The target is the C-terminal domain of a 3-oxoacyl-[acyl-carrier-protein] synthase III from Actinomycetes, or possibly one part of that domain: MGWNVSANGFQLVMSRDVPRMASDYLGAEVTDFLSEYGLTTADVSTWVCHPGGPKVLDAVSEALDVPSAALRHSWDSMRDNGNISSASVLDVLNRTLTAPPARGTTGLLLAMGPGFSFELVLLGW
The binder is a 92-residue minibinder that begins as: MKSLGDAFRSIMLDELQSLGPGTAESPAERAELRDRIREAASGDEPDEVTDEGIAEIREIIEEMTDPEDRQMMLEMLDLFEDVLRKYRAFRQ

Computed backbone of the complex, before any changes:
Amino acid sequence: MGWNVSANGFQLVMSRDVPRMASDYLGAEVTDFLSEYGLTTADVSTWVCHPGGPKVLDAVSEALDVPSAALRHSWDSMRDNGNISSASVLDVLNRTLTAPPARGTTGLLLAMGPGFSFELVLLGW
Amino acid sequence: MKSLGDAFRSIMLDELQSLGPGTAESPAERAELRDRIREAASGDEPDEVTDEGIAEIREIIEEMTDPEDRQMMLEMLDLFEDVLRKYRAFRQ
């Protein structure tokens, strides 16, 4: 139920065509997703965001009202590797684990796959 | 909470699903590879991807015929192994 999504059900919120709309709808979609689990964006201490380009990262930062520092691993991955495939979000996660999150805290992984699909993955540490 | 193993499994299956035009594998072949990877990564415990599961996934990926797709998937698996090593060390 809550956190454990089946192998093919992990895109519940992301079946909509939100990534091609305006960036300001992303914040509402993330908020709605988190609320299904009794959470708000303030409860998310770790953001693992696909490094989809400067405009994408700026849009994410603005939509979620989080500082650029919260996305620094995404920016660092983009700087070092460029805007590449879905594998890039694993690079961001790998960097995050170098100075790992506190146990018992919540992370949100934001993946963007080919075909402009948009996926949210709730992580617990 | 979704485990790191569950997250990796989801990312890998999605990447395999999204291999684009120009791959040697047809959509049906990609679906079969996804099913086999899903089975290899399965376990009774929701947060577990075992060393045996990773080795099996590697064997499945090595069966892919498009060398660029195969290499990309192998690099993703290698990156995930690094993530697992760090996560396990963090939990110690």

Enzymes of this family are best known for starting bacterial fatty acid synthesis. Every structure here is modelled, and every change in binding is a computer's estimate for that variant, not a measurement.

The binder meets the target through its N-terminal loop and two helices, the first and the fourth. Much of the target's surface here is greasy. Its helix offers A87, L90, L93 and L97, with polar N94 and T98 among them, and a nearby strand offers V121 and L122. In the binder's loop, M1 covers target L122 and K2 lies on V121. On its first helix, L4 rests on target L93, F8 and I11 rest on L90, and E15 hydrogen-bonds to S86. On its fourth helix, M76, L79 and V83 line the target helix, K86 hydrogen-bonds to N94 and T98, and F90 reaches P100 and R103.

The first design carries D6E, on the binder's first helix. D6 has no steady contact with the target. If we introduce D6E, what we will see is steady binding, by prediction, and the best design so far stays as it was. E6 finds no steady contact either, though the modelled pose shifts. The mutation keeps the negative charge and adds only a little length, which probably explains why so little changes.

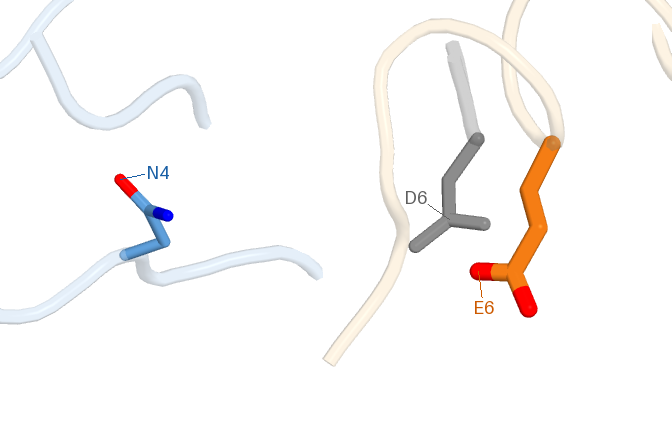
D6E in close-up, with the old side chain in gray, the new one in orange and the target's N4 in blue. In every panel, a dashed line is a polar contact in that particular model; the description keeps to bonds found in a majority of the models.

The next design carries S10I, one turn further along the same helix. S10 makes no steady contact with the target. The S10I variant's predicted affinity for the target increases, and the mutation is carried forward. I10 now lies against target E119, while its neighbors I11, D14 and Q17 gain contacts with V89, G113 and P114. A likely reason is that isoleucine offers a larger, greasier surface than serine.

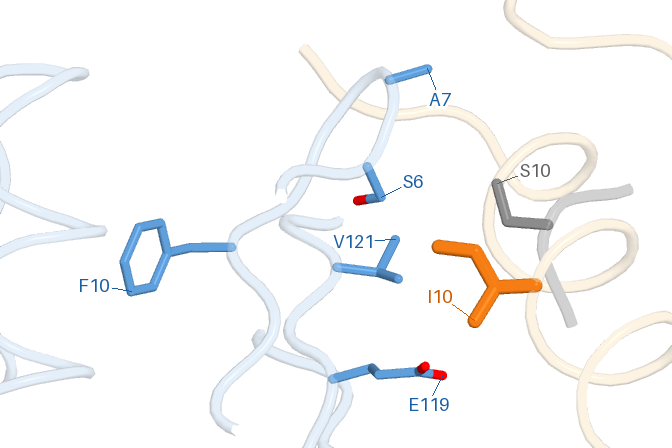
S10I beside target residues S6, A7, F10, E119 and V121.

I11V trims the neighboring side chain. I11 packs against V89 and L90 of the target. The complex between the target and the I11V variant is predicted to bind as tightly as the best design so far, which is kept. V11 holds on to L90 and touches A87 in place of V89. Valine is still greasy and only slightly smaller, so it can presumably do much the same work.

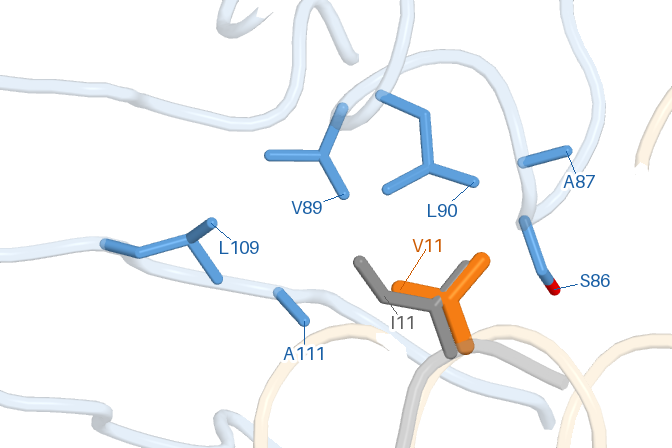
I11V among target residues S86, A87, V89, L90, L109 and A111.

Two mutations on the first helix come together in A7Y + Q17I. A7 sits lightly near target L109 and V121, and Q17 packs on P114. The complex formed by the target and the binder bearing A7Y + Q17I is likely looser than with the best design so far, according to the model, and neither mutation is kept. Y7 gains a hydrogen bond to E119 and lies on V121, but I17 loses P114, the pose shifts, and D14 leaves G113 and P114. Tyrosine is far bulkier than alanine and may force that shift, though the pair cannot be separated.

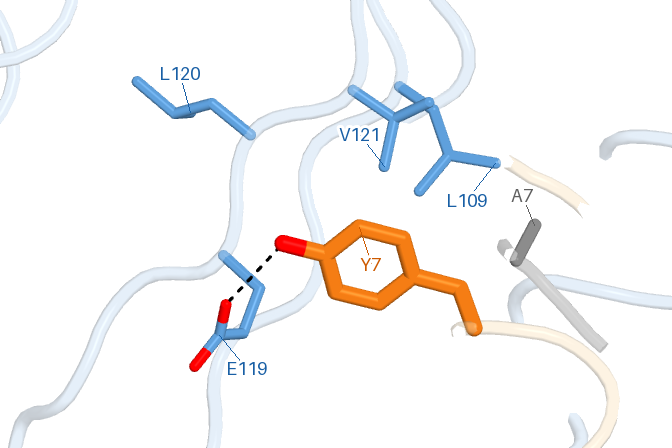
A7Y near target residues L109, E119, L120 and V121.

F90M changes the far end of the binder's fourth helix, where F90 packs on target P100, R103 and W125. If we introduce F90M, what we will see is tighter binding, at least as predicted, and the mutation is carried forward. M90 keeps P100 and W125 but gives up R103, so the contact list alone does not account for the gain. Methionine's flexible, greasy chain may simply suit these two neighbors better than a rigid ring.

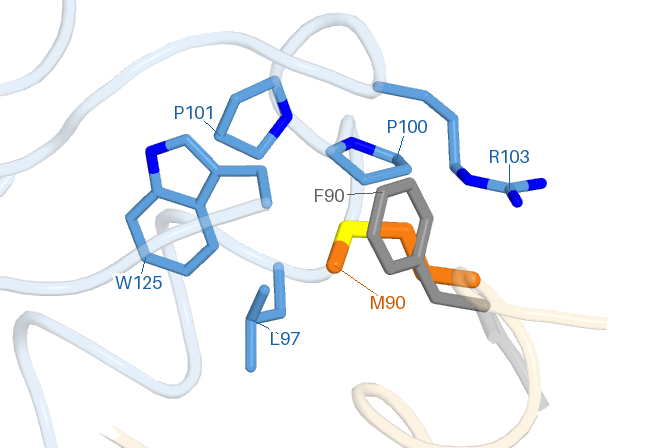
F90M with target residues L97, P100, P101, R103 and W125.

I10S + K86N changes both helices. I10 packs on target E119. K86 hydrogen-bonds to the side chains of N94 and T98 and to the backbone of N94, and also lies along L97. The I10S + K86N variant's predicted affinity for the target decreases by a large margin, and the best design so far stands. S10 does hydrogen-bond to E119, but N86 keeps only N94 and L97. Asparagine is shorter than lysine and uncharged, which probably costs it the reach to T98; how much each mutation contributes is unknown.

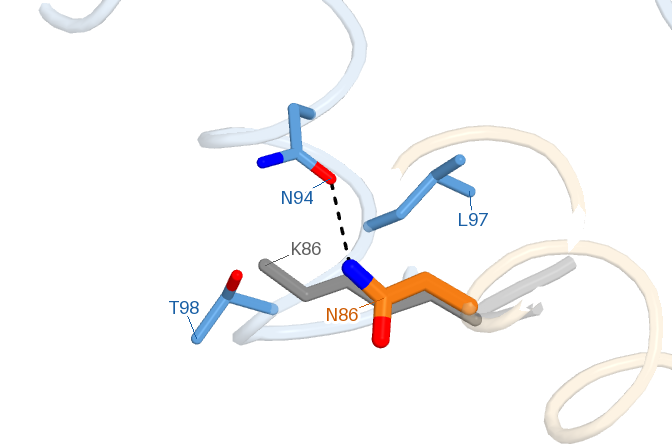
K86N facing target residues N94, L97 and T98.

I10E tests a charged side chain at the position where I10 packs on target E119. The complex between the target and the I10E variant is predicted to bind less tightly than the best design so far, which remains unchanged. E10 has no steady contact, the pose shifts, and I11 loses V89, L90 and L109. Two negative charges repel, so glutamate is plausibly a poor neighbor for E119.

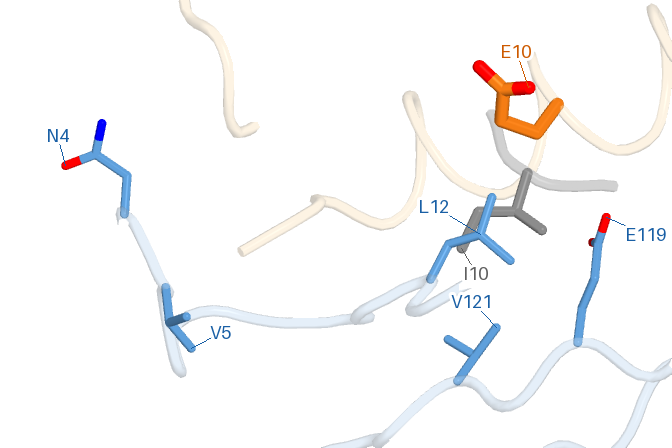
I10E near target residues N4, V5, L12, E119 and V121.

M72Q + Y87W makes two changes on the binder's fourth helix. M72 has no steady contact with the target, whereas Y87 packs on W125 and hydrogen-bonds to the backbone of G124. The complex formed by the target and the binder bearing M72Q + Y87W is likely tighter than with the best design so far, in the model's estimate, and both mutations are carried forward. W87 gives up the hydrogen bond but covers L97 as well as W125, while Q72 only grazes S85. Tryptophan's broad aromatic surface may help, but the two mutations are not tested apart.

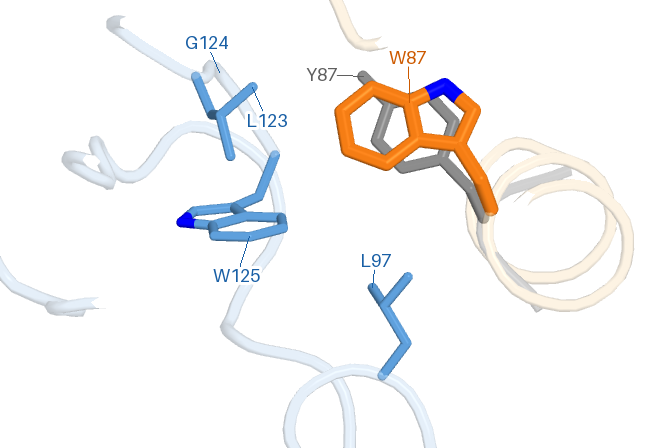
Y87W among target residues L97, L123, G124 and W125.

I10V + D82K pairs a small trim on the first helix with a charge reversal on the fourth. I10 packs on target E119, and D82 lies at the edge of the interface, just brushing N94. If we introduce I10V + D82K, what we will see is steady binding, as computed, and the best design so far is retained. V10 still packs on E119 and K82 still only brushes N94. Valine keeps most of isoleucine's greasy surface, in line with the unchanged contact.

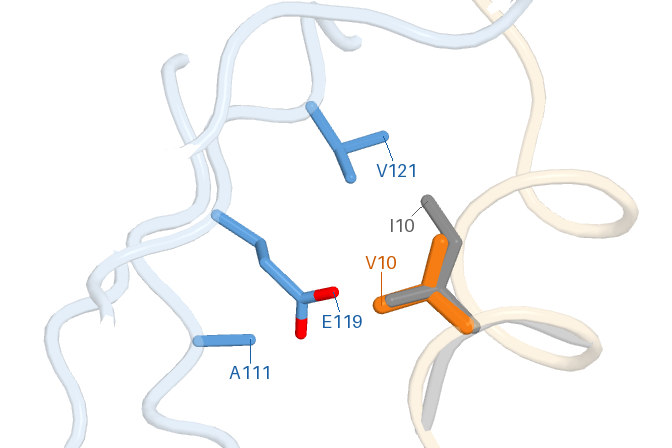
I10V beside target residues A111, E119 and V121.

D14E + S18V works near the end of the first helix. D14 packs on target G113 and P114 but lies close to E119, which carries the same charge; S18 packs on P114. The D14E + S18V variant's affinity for the target is predicted to decrease, so neither mutation is kept. Both new residues hold the old contacts, and E14 is still near E119. Elsewhere M1 loses L122, I11 loses L109, and E15 loses a hydrogen bond to the backbone of A87. Lengthening D14 leaves the clash of charges in place, but the contacts do not show which mutation does the harm.

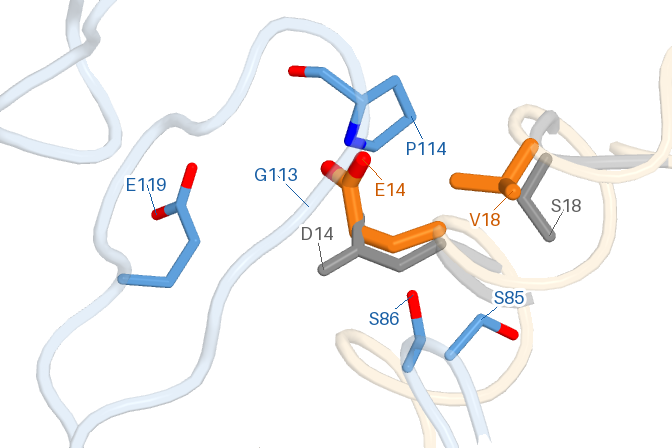
D14E and S18V with target residues S85, S86, G113, P114 and E119.

M12F changes a first-helix residue that makes no steady contact with the target. The complex between the target and the M12F variant is predicted to bind less tightly than the best design so far, which stays in place. F12 does not touch the target either; the one recorded loss is E15's hydrogen bond to the backbone of A87. The stiff, bulky ring may disturb the binder itself, but the contacts do not settle this.

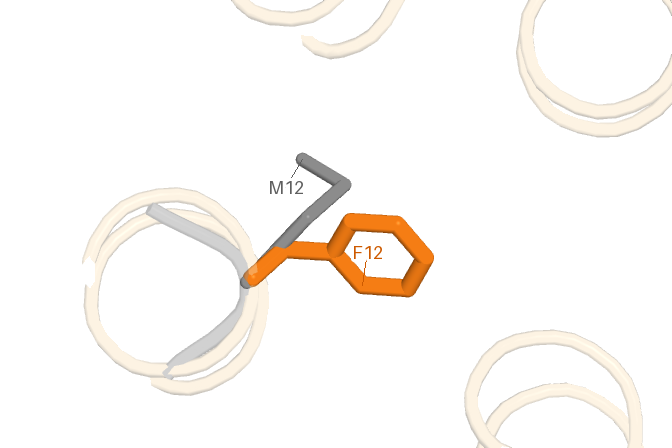
M12F, with no target residue close enough to be drawn.

I11A + E15T shortens two side chains on the first helix. I11 packs on target A87, V89, L90 and L109. E15 hydrogen-bonds to S85 and to the backbone of S86 and A87. The complex formed by the target and the binder bearing I11A + E15T is likely looser than with the best design so far, by the model's reckoning, and both mutations are dropped. A11 keeps only L90, and T15 keeps only the bond to the backbone of A87. Smaller side chains simply cover and reach less, though the blame cannot be divided.

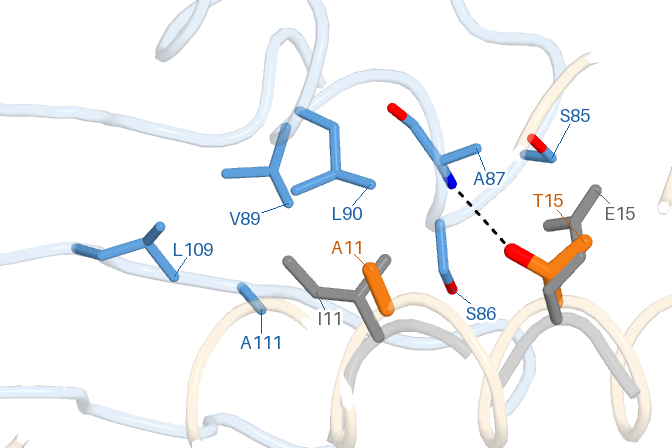
I11A and E15T among target residues S85, S86, A87, V89, L90, L109 and A111.

L4N + K86M puts a polar residue on the first helix and a greasy one on the fourth. L4 lightly touches target L93 and L123, and K86 bonds to N94 and T98 while lying along L97. If we introduce L4N + K86M, what we will see is much looser binding, by prediction, and the best design so far is unchanged. The model cannot place either new side chain reliably, so no new contacts can be read. Methionine cannot replace lysine's hydrogen bonds, a probable part of the loss, but L4N may contribute too.

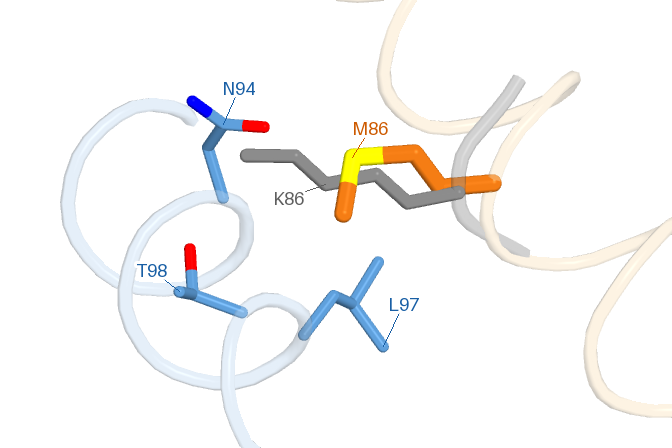
K86M near target residues N94, L97 and T98.

E15N tests the first helix's E15 alone. E15 hydrogen-bonds to target S85 and to the backbone of S86 and A87. The E15N variant's predicted affinity for the target decreases, and the mutation is not kept. N15 bonds to S85 and S86, with its own backbone also bonding to S86, but the link to A87 is gone and I11 no longer packs on A87. Asparagine is shorter and lacks the negative charge, so it may not span the same group of partners.

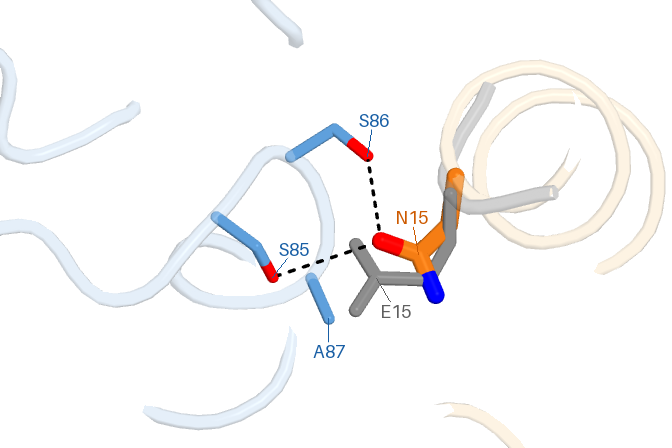
E15N facing target residues S85, S86 and A87.

M1L swaps one greasy residue for another at the start of the binder, where M1 packs on target L122. The complex between the target and the M1L variant is predicted to bind less tightly than the best design so far, which is kept. L1 still covers L122 and even adds G124, so the contacts do not explain the loss.

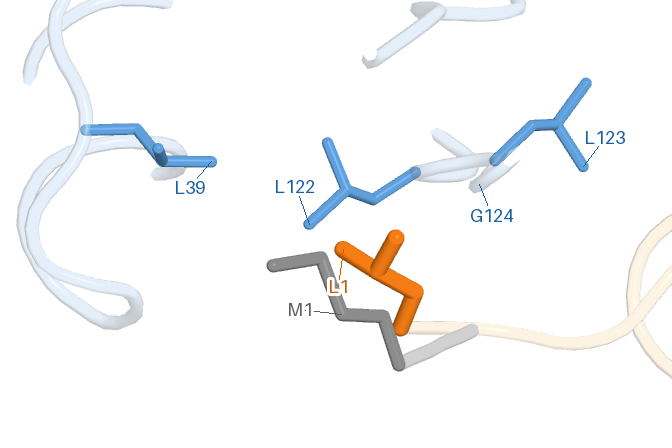
M1L with target residues L39, L122, L123 and G124.

K2N + D6E alters the loop and the first helix together. K2 lightly touches target Y37, L122, L123 and G124, and D6 grazes V121. The complex formed by the target and the binder bearing K2N + D6E is likely tighter than with the best design so far, the model suggests, and both mutations are carried forward. N2 now grazes only G124 and E6 has no steady contact, but the binder's S3 gains a hydrogen bond to the backbone of L122. The shorter asparagine may let the loop settle closer, though the pair leaves this open.

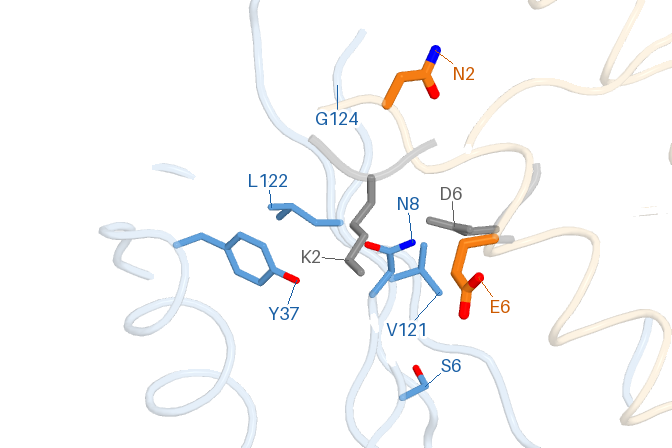
K2N and D6E near target residues S6, N8, Y37, V121, L122 and G124.

D82K reverses the charge on the fourth helix by itself. D82 only brushes target N94. If we introduce D82K, what we will see is steady binding, as predicted, and the mutation is not adopted. K82 touches N94 just as lightly, and at so slight a contact the change of charge seems to matter little.

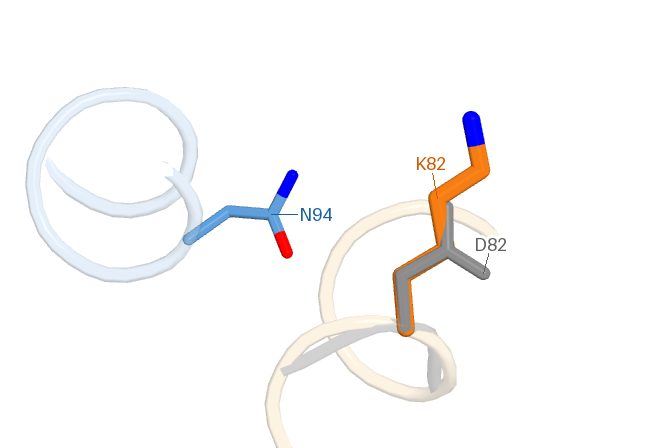
D82K beside target residue N94.

The best design overall carries S10I, F90M, M72Q, Y87W, K2N and D6E, and is predicted to bind far more tightly than the starting binder: MNSLGEAFRIIMLDELQSLGPGTAESPAERAELRDRIREAASGDEPDEVTDEGIAEIREIIEEMTDPEDRQQMLEMLDLFEDVLRKWRAMRQ

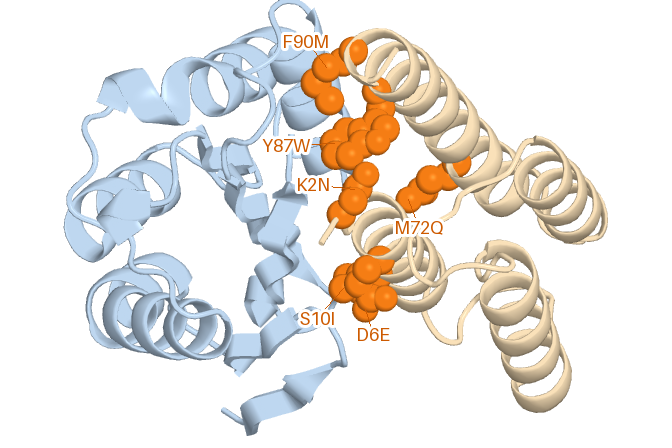
The whole complex, with the target in pale blue, the binder in pale orange and the side chains that differ from the start as orange spheres.

The predictions favor a binder that lays two helices over this target's greasy surface and anchors them with a few polar contacts. On the first helix, position 10 wants a greasy, branched side chain against target E119: isoleucine and valine serve, while glutamate does not. Position 11 also wants greasy bulk over A87, V89 and L90; valine suffices, and alanine looks too small, though it was tried only alongside E15T. Position 15 favors glutamate, which reaches S85, S86 and A87.

On the fourth helix, lysine at position 86 appears valuable for N94, T98 and L97. Both replacements accompany large predicted losses, but each came with another mutation. Tryptophan at 87 and methionine at 90 suit the patch around L97, P100 and W125, with the credit for tryptophan shared with M72Q. In the loop, methionine is favored over leucine at position 1, and asparagine at position 2 is promising but tested only with D6E.

What to avoid is a negative charge at position 10 facing E119, short side chains where reach matters, and added bulk at position 12. Bulk at position 7 is also suspect, though it was tried only with Q17I. Position 82, at the rim, tolerates either charge and offers little to gain.